An antibody Fv against the acidic face of a YceI-like protein

One glutamate stood out on the target, a lipid/polyisoprenoid-binding YceI-like domain-containing protein from Halomonadaceae. It lay among strands crowded with acidic side chains, and both chains of the starting antibody formed salt bridges with it. All structures and changes in binding described here were computed, and none was observed experimentally.

The target sequence was: MLNIAPAMADQQTPETDNINDVPAGNYTIDPLHSKITWGVDHYGFSHYEGQFVDLSGSLRLGEDPADSNLKIEIPLNRVLTGSDLSEHLQGEKFFNSSKHPTATFTSTNIELDGDDEATIIGDLSLNGQTHPVEIEAEFNRGGVYAFDKKYHIGFNGEATIKRSDFAINYLMPEGDQQGISDEVKLQIEAEFVPE

The starting antibody was: VH: QVQLQESGPGLVKPSETLSLTCTVSGFSVTHRQRHWVRQAPGKGLEWLGVIFYSGSPNYNTPFTSRLTISVDTSKNQFSLKLSSVTAADTAVYYCARKGVYGFRHWGQGTLVTVSS VL: EIVLTQSPDFQSVTPKEKVTITCRASQSISKYLHWYQQKPDQSPKLLIKHANELASGIPSRFSGSGSGTDFTLTINSLEAEDAATYYCQQSFSEEYTFGQGTKLEIK

A model of the two together, with the target as the first chain:
């Protein structure tokens, strides 16, 4: 992807913590270094977490970062829990992944907050339902990763969704009865590399 | 620069409605979670509620019957109304906007006194 | 409701000393715990987010640690300007709550 010698790479591969220094262009998500950790309250016993991995997608970064476009695909059959729950979550009462194998996020608006944070609004499609979701994102660093020699740009993000908005209602708390929380916390770690 | 500024009457009579407005500059009011927090004199911070991008609110449980948070996108403002106030509602009221994880931006706060 | 209990409520401190403030949650909140500083007649200021991440512009003498139910804010080598009230806040649930506050005063 990069055809630039290291001594000439600083304009195309700037070391920076300011998103405005990052070269505009097309980026693809690095599935090795990107994941989404989801979490729910499990019957009041614990905060139970799982992860989505093997993400795919693209970021078109504009000259003004607010004019960027983000598209992410999340393969639901790659959920990790460390237990048999990974398979059970594929069922019709949860992800229904045989019918809807991929969740997708497509940004519709990005509003910058200084040089290191942004609010990203976009449409999340999950289990055949599409709803807007608000992600708070922070830009951490752009720089060359020593092991793959590629320019990486790294982000963290946080969001909260309600699984009931996506028709995933199984085992909801009812009155005084415990259950699996409607609220799902998302922690997003993502790295992108030039196409 | 993101700035938030509370405005509204500093004195409200008991049983009436406290009404405050937060004016946002530097960013659109539409795209950020919009929160209200208050602090009674000499006391700690109390979260009142939020209105989400979708227009759906979430209110702290003690306030669900009295609190309304609303957005006016044409004026880049969001508002708080707290009905049936008592002396216990005397506080400095802050509007705040969340960044990643915490409240990154706060207004200066406005004191509202509930007194006859 | 998730209750956050800070300790101590008040501490008289000497400049250059290490200060430790704790926050305990009534249930696990993972790392969704944030710390604020509030000086008299000022708005709160975000110090630490997500248990241990330093907020932009905050001096490195501030640090946070913890996960689950027990969290700590540490000030290494206290400065006089650090005299303030400190609050923890959780964003784990839909209903955010704050700790009761810890006031630090200079001896």
């Amino acid at each position: 992807m990069l055809n630039i010698a290291p001594a000439m790479a600083d304009q195309q591969t700037p070391e920076t913590d300011n998103i405005n220094d990052v070269p505009a262009g097309n980026y693809t998500i690095d599935p090795l270094h990107s994941k989404i950790t989801w979490g729910v309250d499990h019957y009041g016993f614990s905060h139970y977490e799982g992860q989505f991995v093997d993400l795919s997608g693209s970021l078109r970064l504009g000259e003004d970062p607010a004019d960027s476009n983000l598209k992410i695909e999340i393969p639901l059959n790659r959920v990790l829990t460390g237990s048999d729950l990974s398979e059970h979550l594929q069922g019709e009462k949860f992800f229904n992944s045989s019918k809807h194998p991929t969740a997708t996020f497509t940004s519709t608006n990005i509003e910058l907050d200084g040089d290191d944070e942004a609010t990203i609004i976009g449409d999340l499609s999950l289990n055949g339902q599409t709803h807007p979701v608000e992600i708070e994102a922070e830009f951490n660093r752009g720089g060359v990763y020593a092991f793959d020699k590629k320019y990486h740009i790294g982000f963290n993000g946080e969001a909260t969704i309600k699984r009931s908005d996506f028709a995933i209602n199984y085992l909801m708390p009812e009155g005084d009865q415990q259950g699996i929380s409607d609220e799902v916390k998302l922690q997003i770690e993502a790295e992108f590399v030039p196409e | 620069q993101v700035q938030l500024q509370e405005s509204g009457p500093g004195l409200v009579k008991p049983s009436e409605t406290l009404s405050l407005t937060c004016t946002v500059s530097g960013f659109s009011v539409t795209h950020r979670q919009r929160h209200w927090v208050r602090q009674a004199p000499g006391k700690g911070l109390e979260w009142l509620g939020v209105i989400f991008y979708s227009g759906s609110p979430n209110y702290n449980t003690p306030f669900t019957s009295r609190l309304t948070i609303s957005v006016d996108t044409s004026k880049n403002q969001f508002s708080l109304k707290l009905s049936s106030v008592t002396a216990a509602d005397t506080a400095v009221y802050y509007c705040a906007r969340k960044g990643v994880y915490g409240f990154r931006h706060w207004g200066q706060g406005t004191l509202v006194t509930v007194s006859s | 409701e998730i209750v956050l209990t800070q300790s101590p409520d008040f501490q008289s401190v000497t400049p250059k000393e290490k200060v430790t403030i704790t926050c305990r949650a009534s249930q696990s909140i993972s790392k969704y715990l944030h710390w604020y500083q509030q000086k008299p007649d000022q708005s709160p200021k975000l110090l630490i987010k997500h248990a241990n991440e330093l907020a932009s512009g905050i001096p490195s003498r501030f640090s946070g640690s913890g996960s689950g139910t027990d969290f700590t804010l540490t000030i290494n080598s206290l400065e006089a300007e650090d005299a303030a009230t400190y609050y923890c806040q959780q964003s784990f649930s839909e209903e955010y709550t704050f700790g009761q506050g810890t006031k630090l005063e200079i001896k």

Numbering runs sequentially along each chain, making that glutamate Glu117. Antibody residues are marked heavy or light, and unmarked residues belong to the target.

The first design carried heavy Arg32Lys in CDR-H1. The arginine had formed a salt bridge with Glu136 and hydrogen bonds with Thr119 and the backbone of Glu111. Predicted affinity rose, and this design became the current lead. The lysine lay against Glu111 and Thr119 and kept the Thr119 hydrogen bond, but lost the salt bridge. Its smaller tip may have fitted more easily, although the contacts alone did not explain the gain.

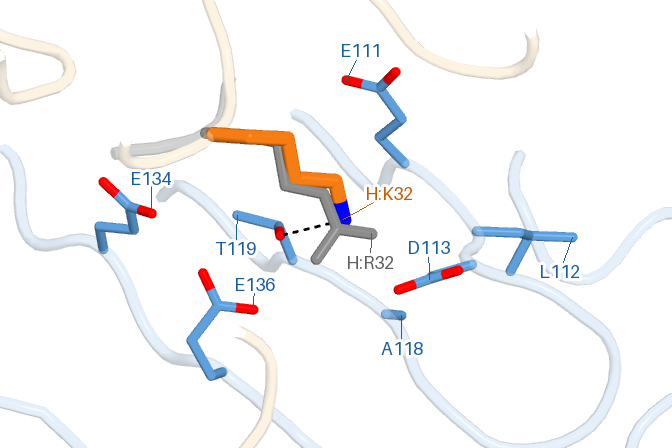
Heavy Arg32Lys near Glu111, Thr119 and Glu136, with the old side chain gray, the new one orange and target residues blue. These views use one predicted model apiece and draw its polar contacts as dashes; only those that persist from model to model count as bonds in the text.

The next design combined heavy Arg97Leu + heavy Gly99Asp + light Tyr32Arg. In CDR-H3, the arginine had hydrogen-bonded to Thr119 and the glycine had grazed Glu117, Glu136 and Glu158; in CDR-L1, the tyrosine had rested on Lys185 and Gln187. The combination was predicted to be very harmful, and the antibody could not be placed reliably. Removing a positive charge from CDR-H3 and adding a negative one near glutamates may have caused repulsion, but no single replacement could be blamed.

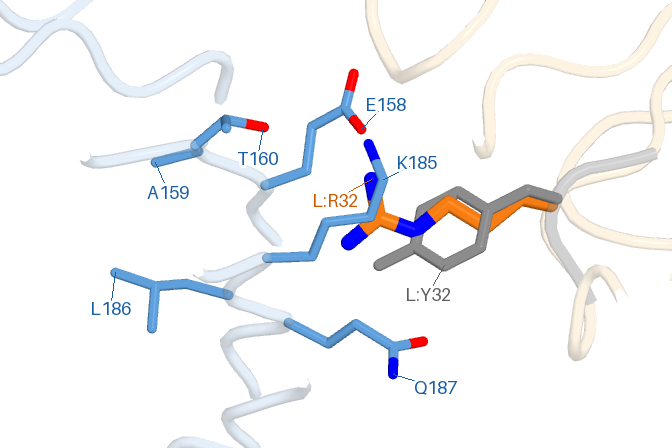
Light Tyr32Arg, laid onto the earlier design's pose, near Glu158, Lys185 and Gln187.

Heavy Ser28Asn altered a CDR-H1 residue whose backbone had hydrogen-bonded to Glu111. The predicted effect was neutral, and serine was retained. Asparagine made the same bond, as might be expected of a main-chain contact.

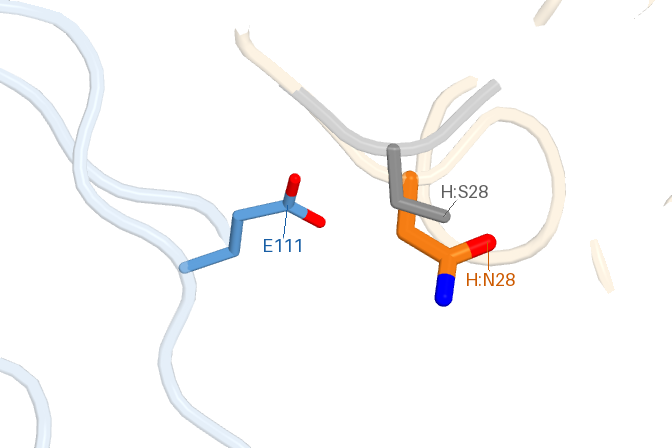
Heavy Ser28Asn beside Glu111.

Heavy Lys32Phe replaced the lysine that had touched Glu111 and hydrogen-bonded to Thr119. It was predicted to be harmless but offered no advantage, so the current lead stood. The ring lay against both residues without the hydrogen bond, suggesting that this position required neither that bond nor a charge.

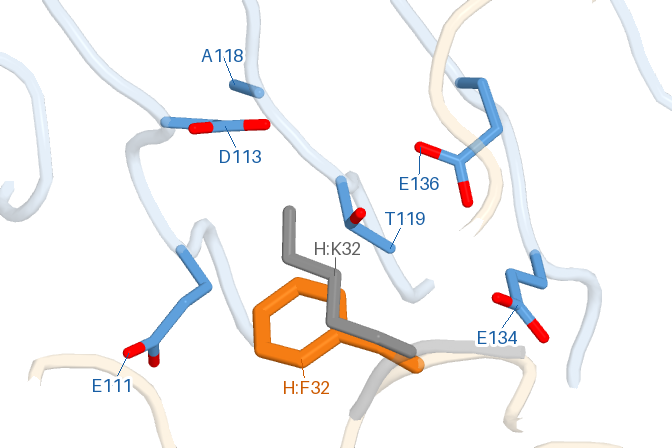
Heavy Lys32Phe near Glu111, Thr119 and Glu136.

In CDR-L3, light Ser91Leu changed a residue with a backbone hydrogen bond to Lys185. Predicted affinity fell steeply, and the design, which yielded no dependable complex, was set aside. Since the original contact ran through the main chain, the larger side chain may have disturbed the shape of the loop.

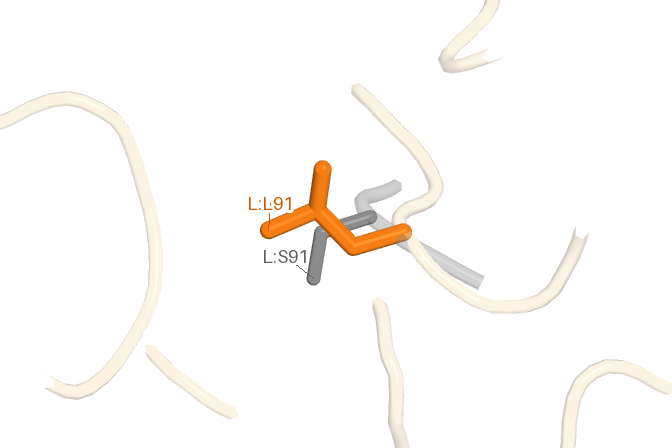
Light Ser91Leu, with no target residue close enough to be drawn.

Heavy Tyr53Thr + light Ser91Arg + light Phe92Pro changed that serine along with a CDR-H2 tyrosine that had leaned on Ile121 and a phenylalanine that had touched His47 and bonded through its backbone to Lys185. The predicted effect was strongly negative, and none of the replacements was kept. The binding arrangement became uncertain. Bulk at light position 91 was again a possible cause, as were the backbone constraint of proline and the loss of the tyrosine ring.

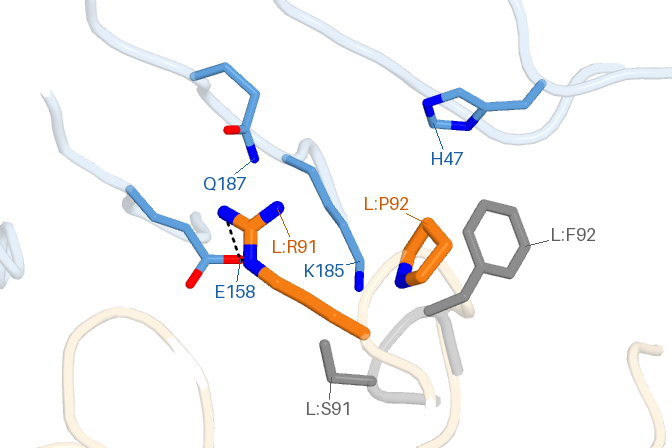
Light Ser91Arg + light Phe92Pro near His47, Lys185 and Gln187.

Light Lys49His replaced a framework lysine that had formed salt bridges with Glu117 and Glu138. It was predicted to impair binding severely, and the lysine stayed. No trustworthy structure emerged, but histidine, being shorter and mostly uncharged at neutral pH, probably could not pair with these carboxylates in the same way.

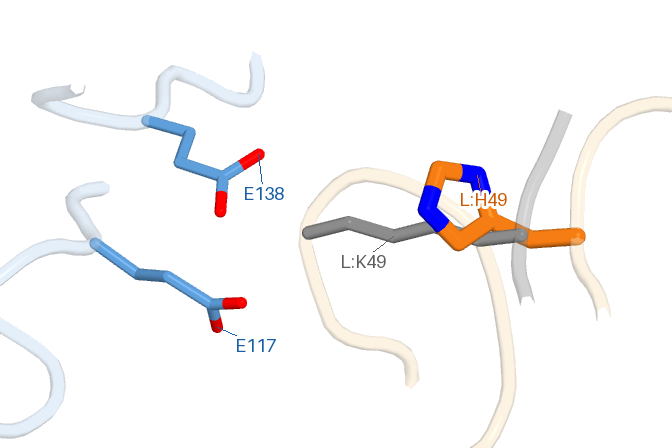
Light Lys49His beside Glu117 and Glu138.

Light Phe92Leu exchanged the CDR-L3 residue that had contacted His47 and, through its backbone, Lys185. The modelled interface improved, making this design the current lead. Leucine still touched His47, and although the backbone bond disappeared, light Glu94 gained a salt bridge with Lys185. The smaller hydrophobic side chain may have let the loop settle into that pairing.

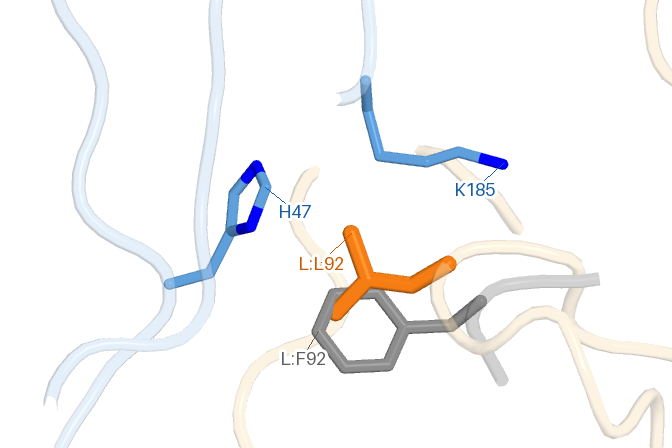
Light Phe92Leu beside His47 and Lys185.

Another design carried heavy Arg97Ile + heavy Arg104Pro + light Glu94Phe. In the current lead, both CDR-H3 arginines formed salt bridges with Asp113, and heavy Arg104 also paired with Asp116 and Glu117. Light Glu94 engaged Thr160 and Lys185 while lying near the like charge of Glu183. Predicted affinity fell, and the design was dropped. Neither new heavy residue held a lasting contact, whereas the phenylalanine lay against Thr160 and Glu183, and contacts elsewhere shifted. Lost charge pairing around Asp113 was a plausible cause, though it was not tested separately.

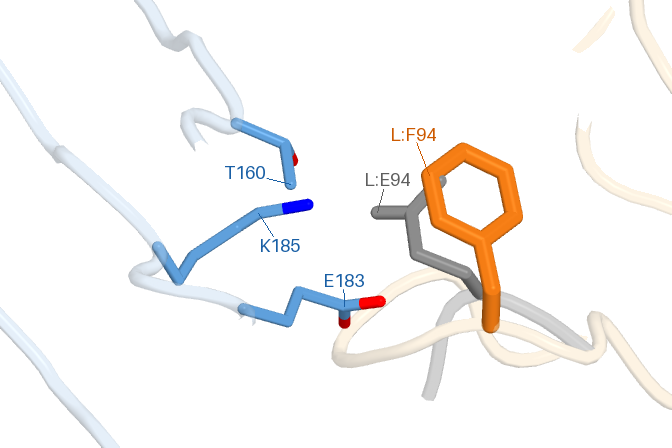
Light Glu94Phe near Thr160, Glu183 and Lys185.

Heavy Val100Phe changed a CDR-H3 valine that had nestled among Glu117, Glu136, Ala137 and Glu138, with a backbone hydrogen bond to Glu117. The modelled interface deteriorated sharply, so valine remained. The antibody had no well-defined placement, perhaps because the rigid ring was too large for the space against these strands.

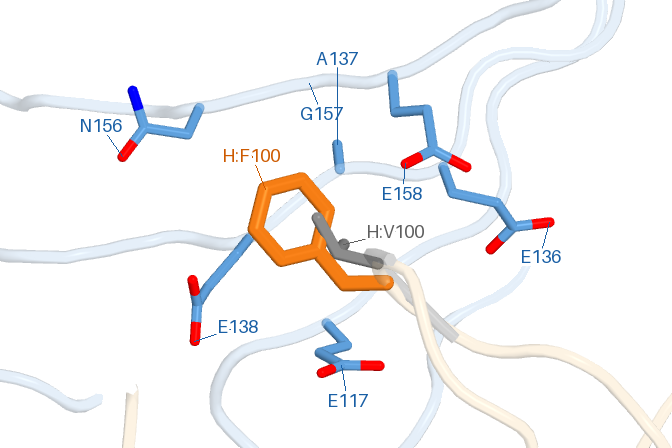
Heavy Val100Phe among Glu117, Glu136, Ala137 and Glu138.

Light Lys49Gly returned to the framework lysine paired with Glu117 and Glu138. This replacement was predicted to be highly harmful and was not adopted. Glycine made no persistent contact, and heavy Val100 also lost its hold on Glu117. New hydrogen bonds from heavy Tyr101 to Glu138 and from light His50 to Glu158 did not compensate. Together with the histidine result, this pointed to a need for a long, positively charged side chain.

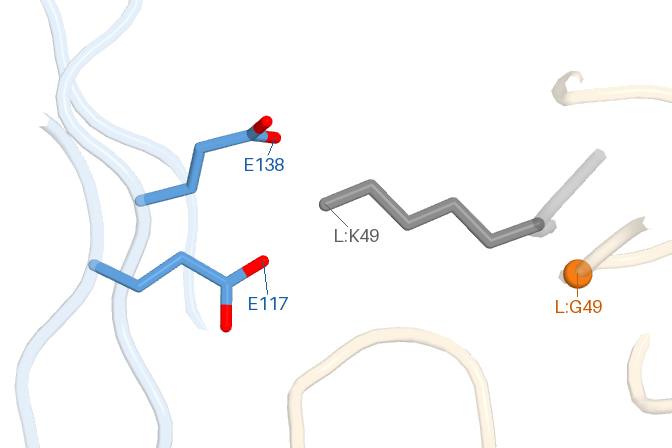
Light Lys49Gly beside Glu117 and Glu138.

Heavy His31Ile + heavy Lys32Gly + heavy Tyr53Phe spanned CDR-H1 and CDR-H2. In the current lead, the histidine hydrogen-bonded to Glu111 and the lysine to Thr119, while the tyrosine touched Ile121 and bonded through its backbone to Glu134. The combination was predicted to improve binding and became the current lead. Isoleucine covered Glu111, Thr119 and Ile121, the glycine backbone bonded to Glu134, and phenylalanine lay across Ile121, Pro132, Val133 and Glu134. Better nonpolar packing around Ile121 may have outweighed the loss of the salt bridge from light Glu94 and of the backbone bond from heavy Tyr101 to Glu158. The individual contributions could not be separated.

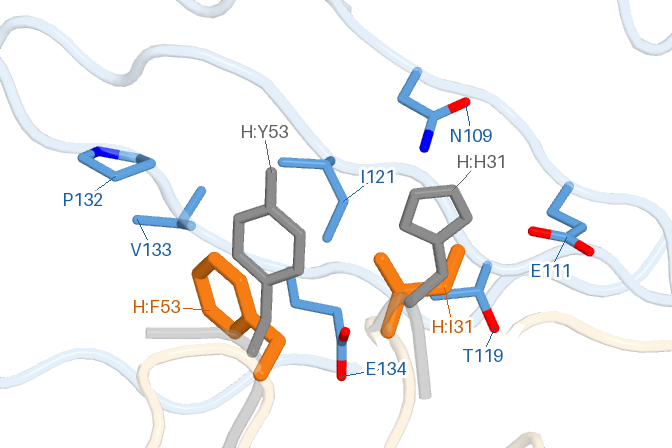
Heavy His31Ile + heavy Tyr53Phe near Glu111, Thr119, Ile121 and Pro132.

In CDR-L2, light Glu53Gln replaced a carboxylate that had sat near Glu138 and Glu189. Predicted affinity was essentially unchanged, and the glutamate was kept. Glutamine removed the like-charge pairing but only brushed Glu138 and Asn156, suggesting that the repulsion had cost little.

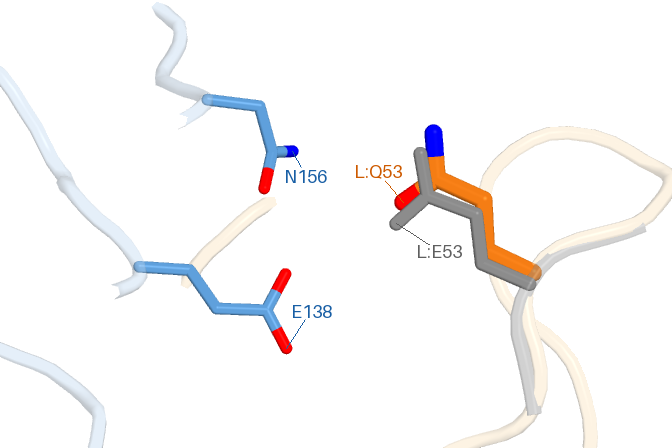
Light Glu53Gln near Glu138 and Asn156.

Heavy Val100Ile revisited the valine lying against Glu117, Glu136, Ala137 and Glu138. It was predicted to be harmless, without displacing the current lead. Isoleucine preserved those contacts and reached Asn156, Gly157 and Glu158, while hydrogen bonds elsewhere were both gained and lost. The site apparently had room for an extra carbon but gave no net reward for it.

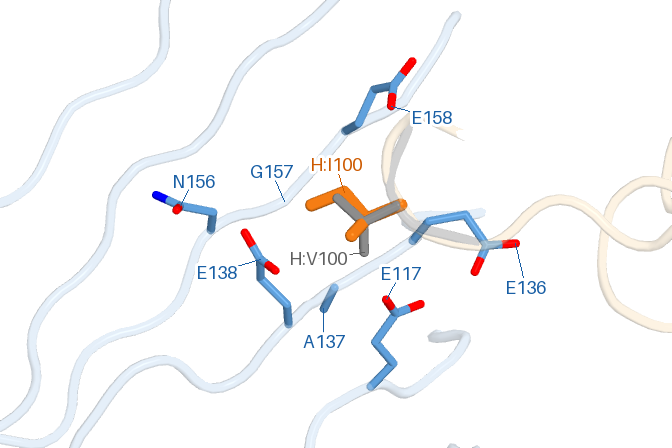
Heavy Val100Ile among Glu117, Glu138, Asn156 and Glu158.

The best design overall carried heavy His31Ile + heavy Arg32Gly + heavy Tyr53Phe + light Phe92Leu relative to the start. Its predicted binding was far better than that of the starting antibody, and its interface was modelled with confidence.

Its sequence was: VH: QVQLQESGPGLVKPSETLSLTCTVSGFSVTIGQRHWVRQAPGKGLEWLGVIFFSGSPNYNTPFTSRLTISVDTSKNQFSLKLSSVTAADTAVYYCARKGVYGFRHWGQGTLVTVSS VL: EIVLTQSPDFQSVTPKEKVTITCRASQSISKYLHWYQQKPDQSPKLLIKHANELASGIPSRFSGSGSGTDFTLTINSLEAEDAATYYCQQSLSEEYTFGQGTKLEIK

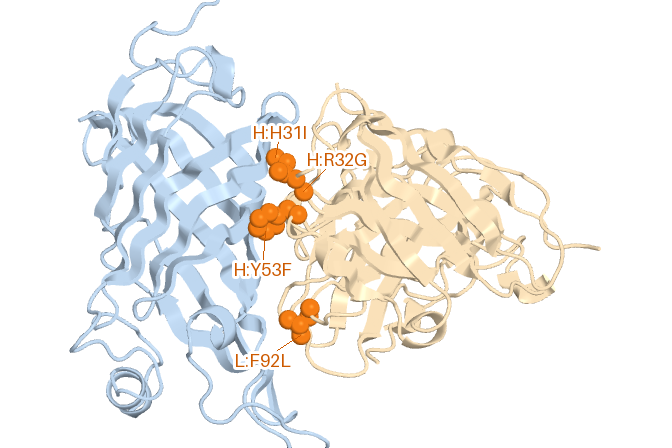
The whole final complex, with the target pale blue, the antibody pale orange and side chains that differ from the start as orange spheres.

Taken together, the predictions favored positive charge facing the acidic cluster around Glu117. The evidence was clearest for light Lys49 and less direct for heavy Arg97 and Arg104, while heavy Lys98 paired with Glu158 but was never varied. They also favored a compact, branched side chain at heavy position 100, a small one at light position 91 and leucine at light position 92. Near Ile121, the preferred combination placed hydrophobic residues at heavy positions 31 and 53, with glycine at heavy position 32. The changes to avoid, by these predictions, were removal of the framework lysine, a phenylalanine ring at heavy position 100, bulk at light position 91 and, more tentatively, a less positive CDR-H3.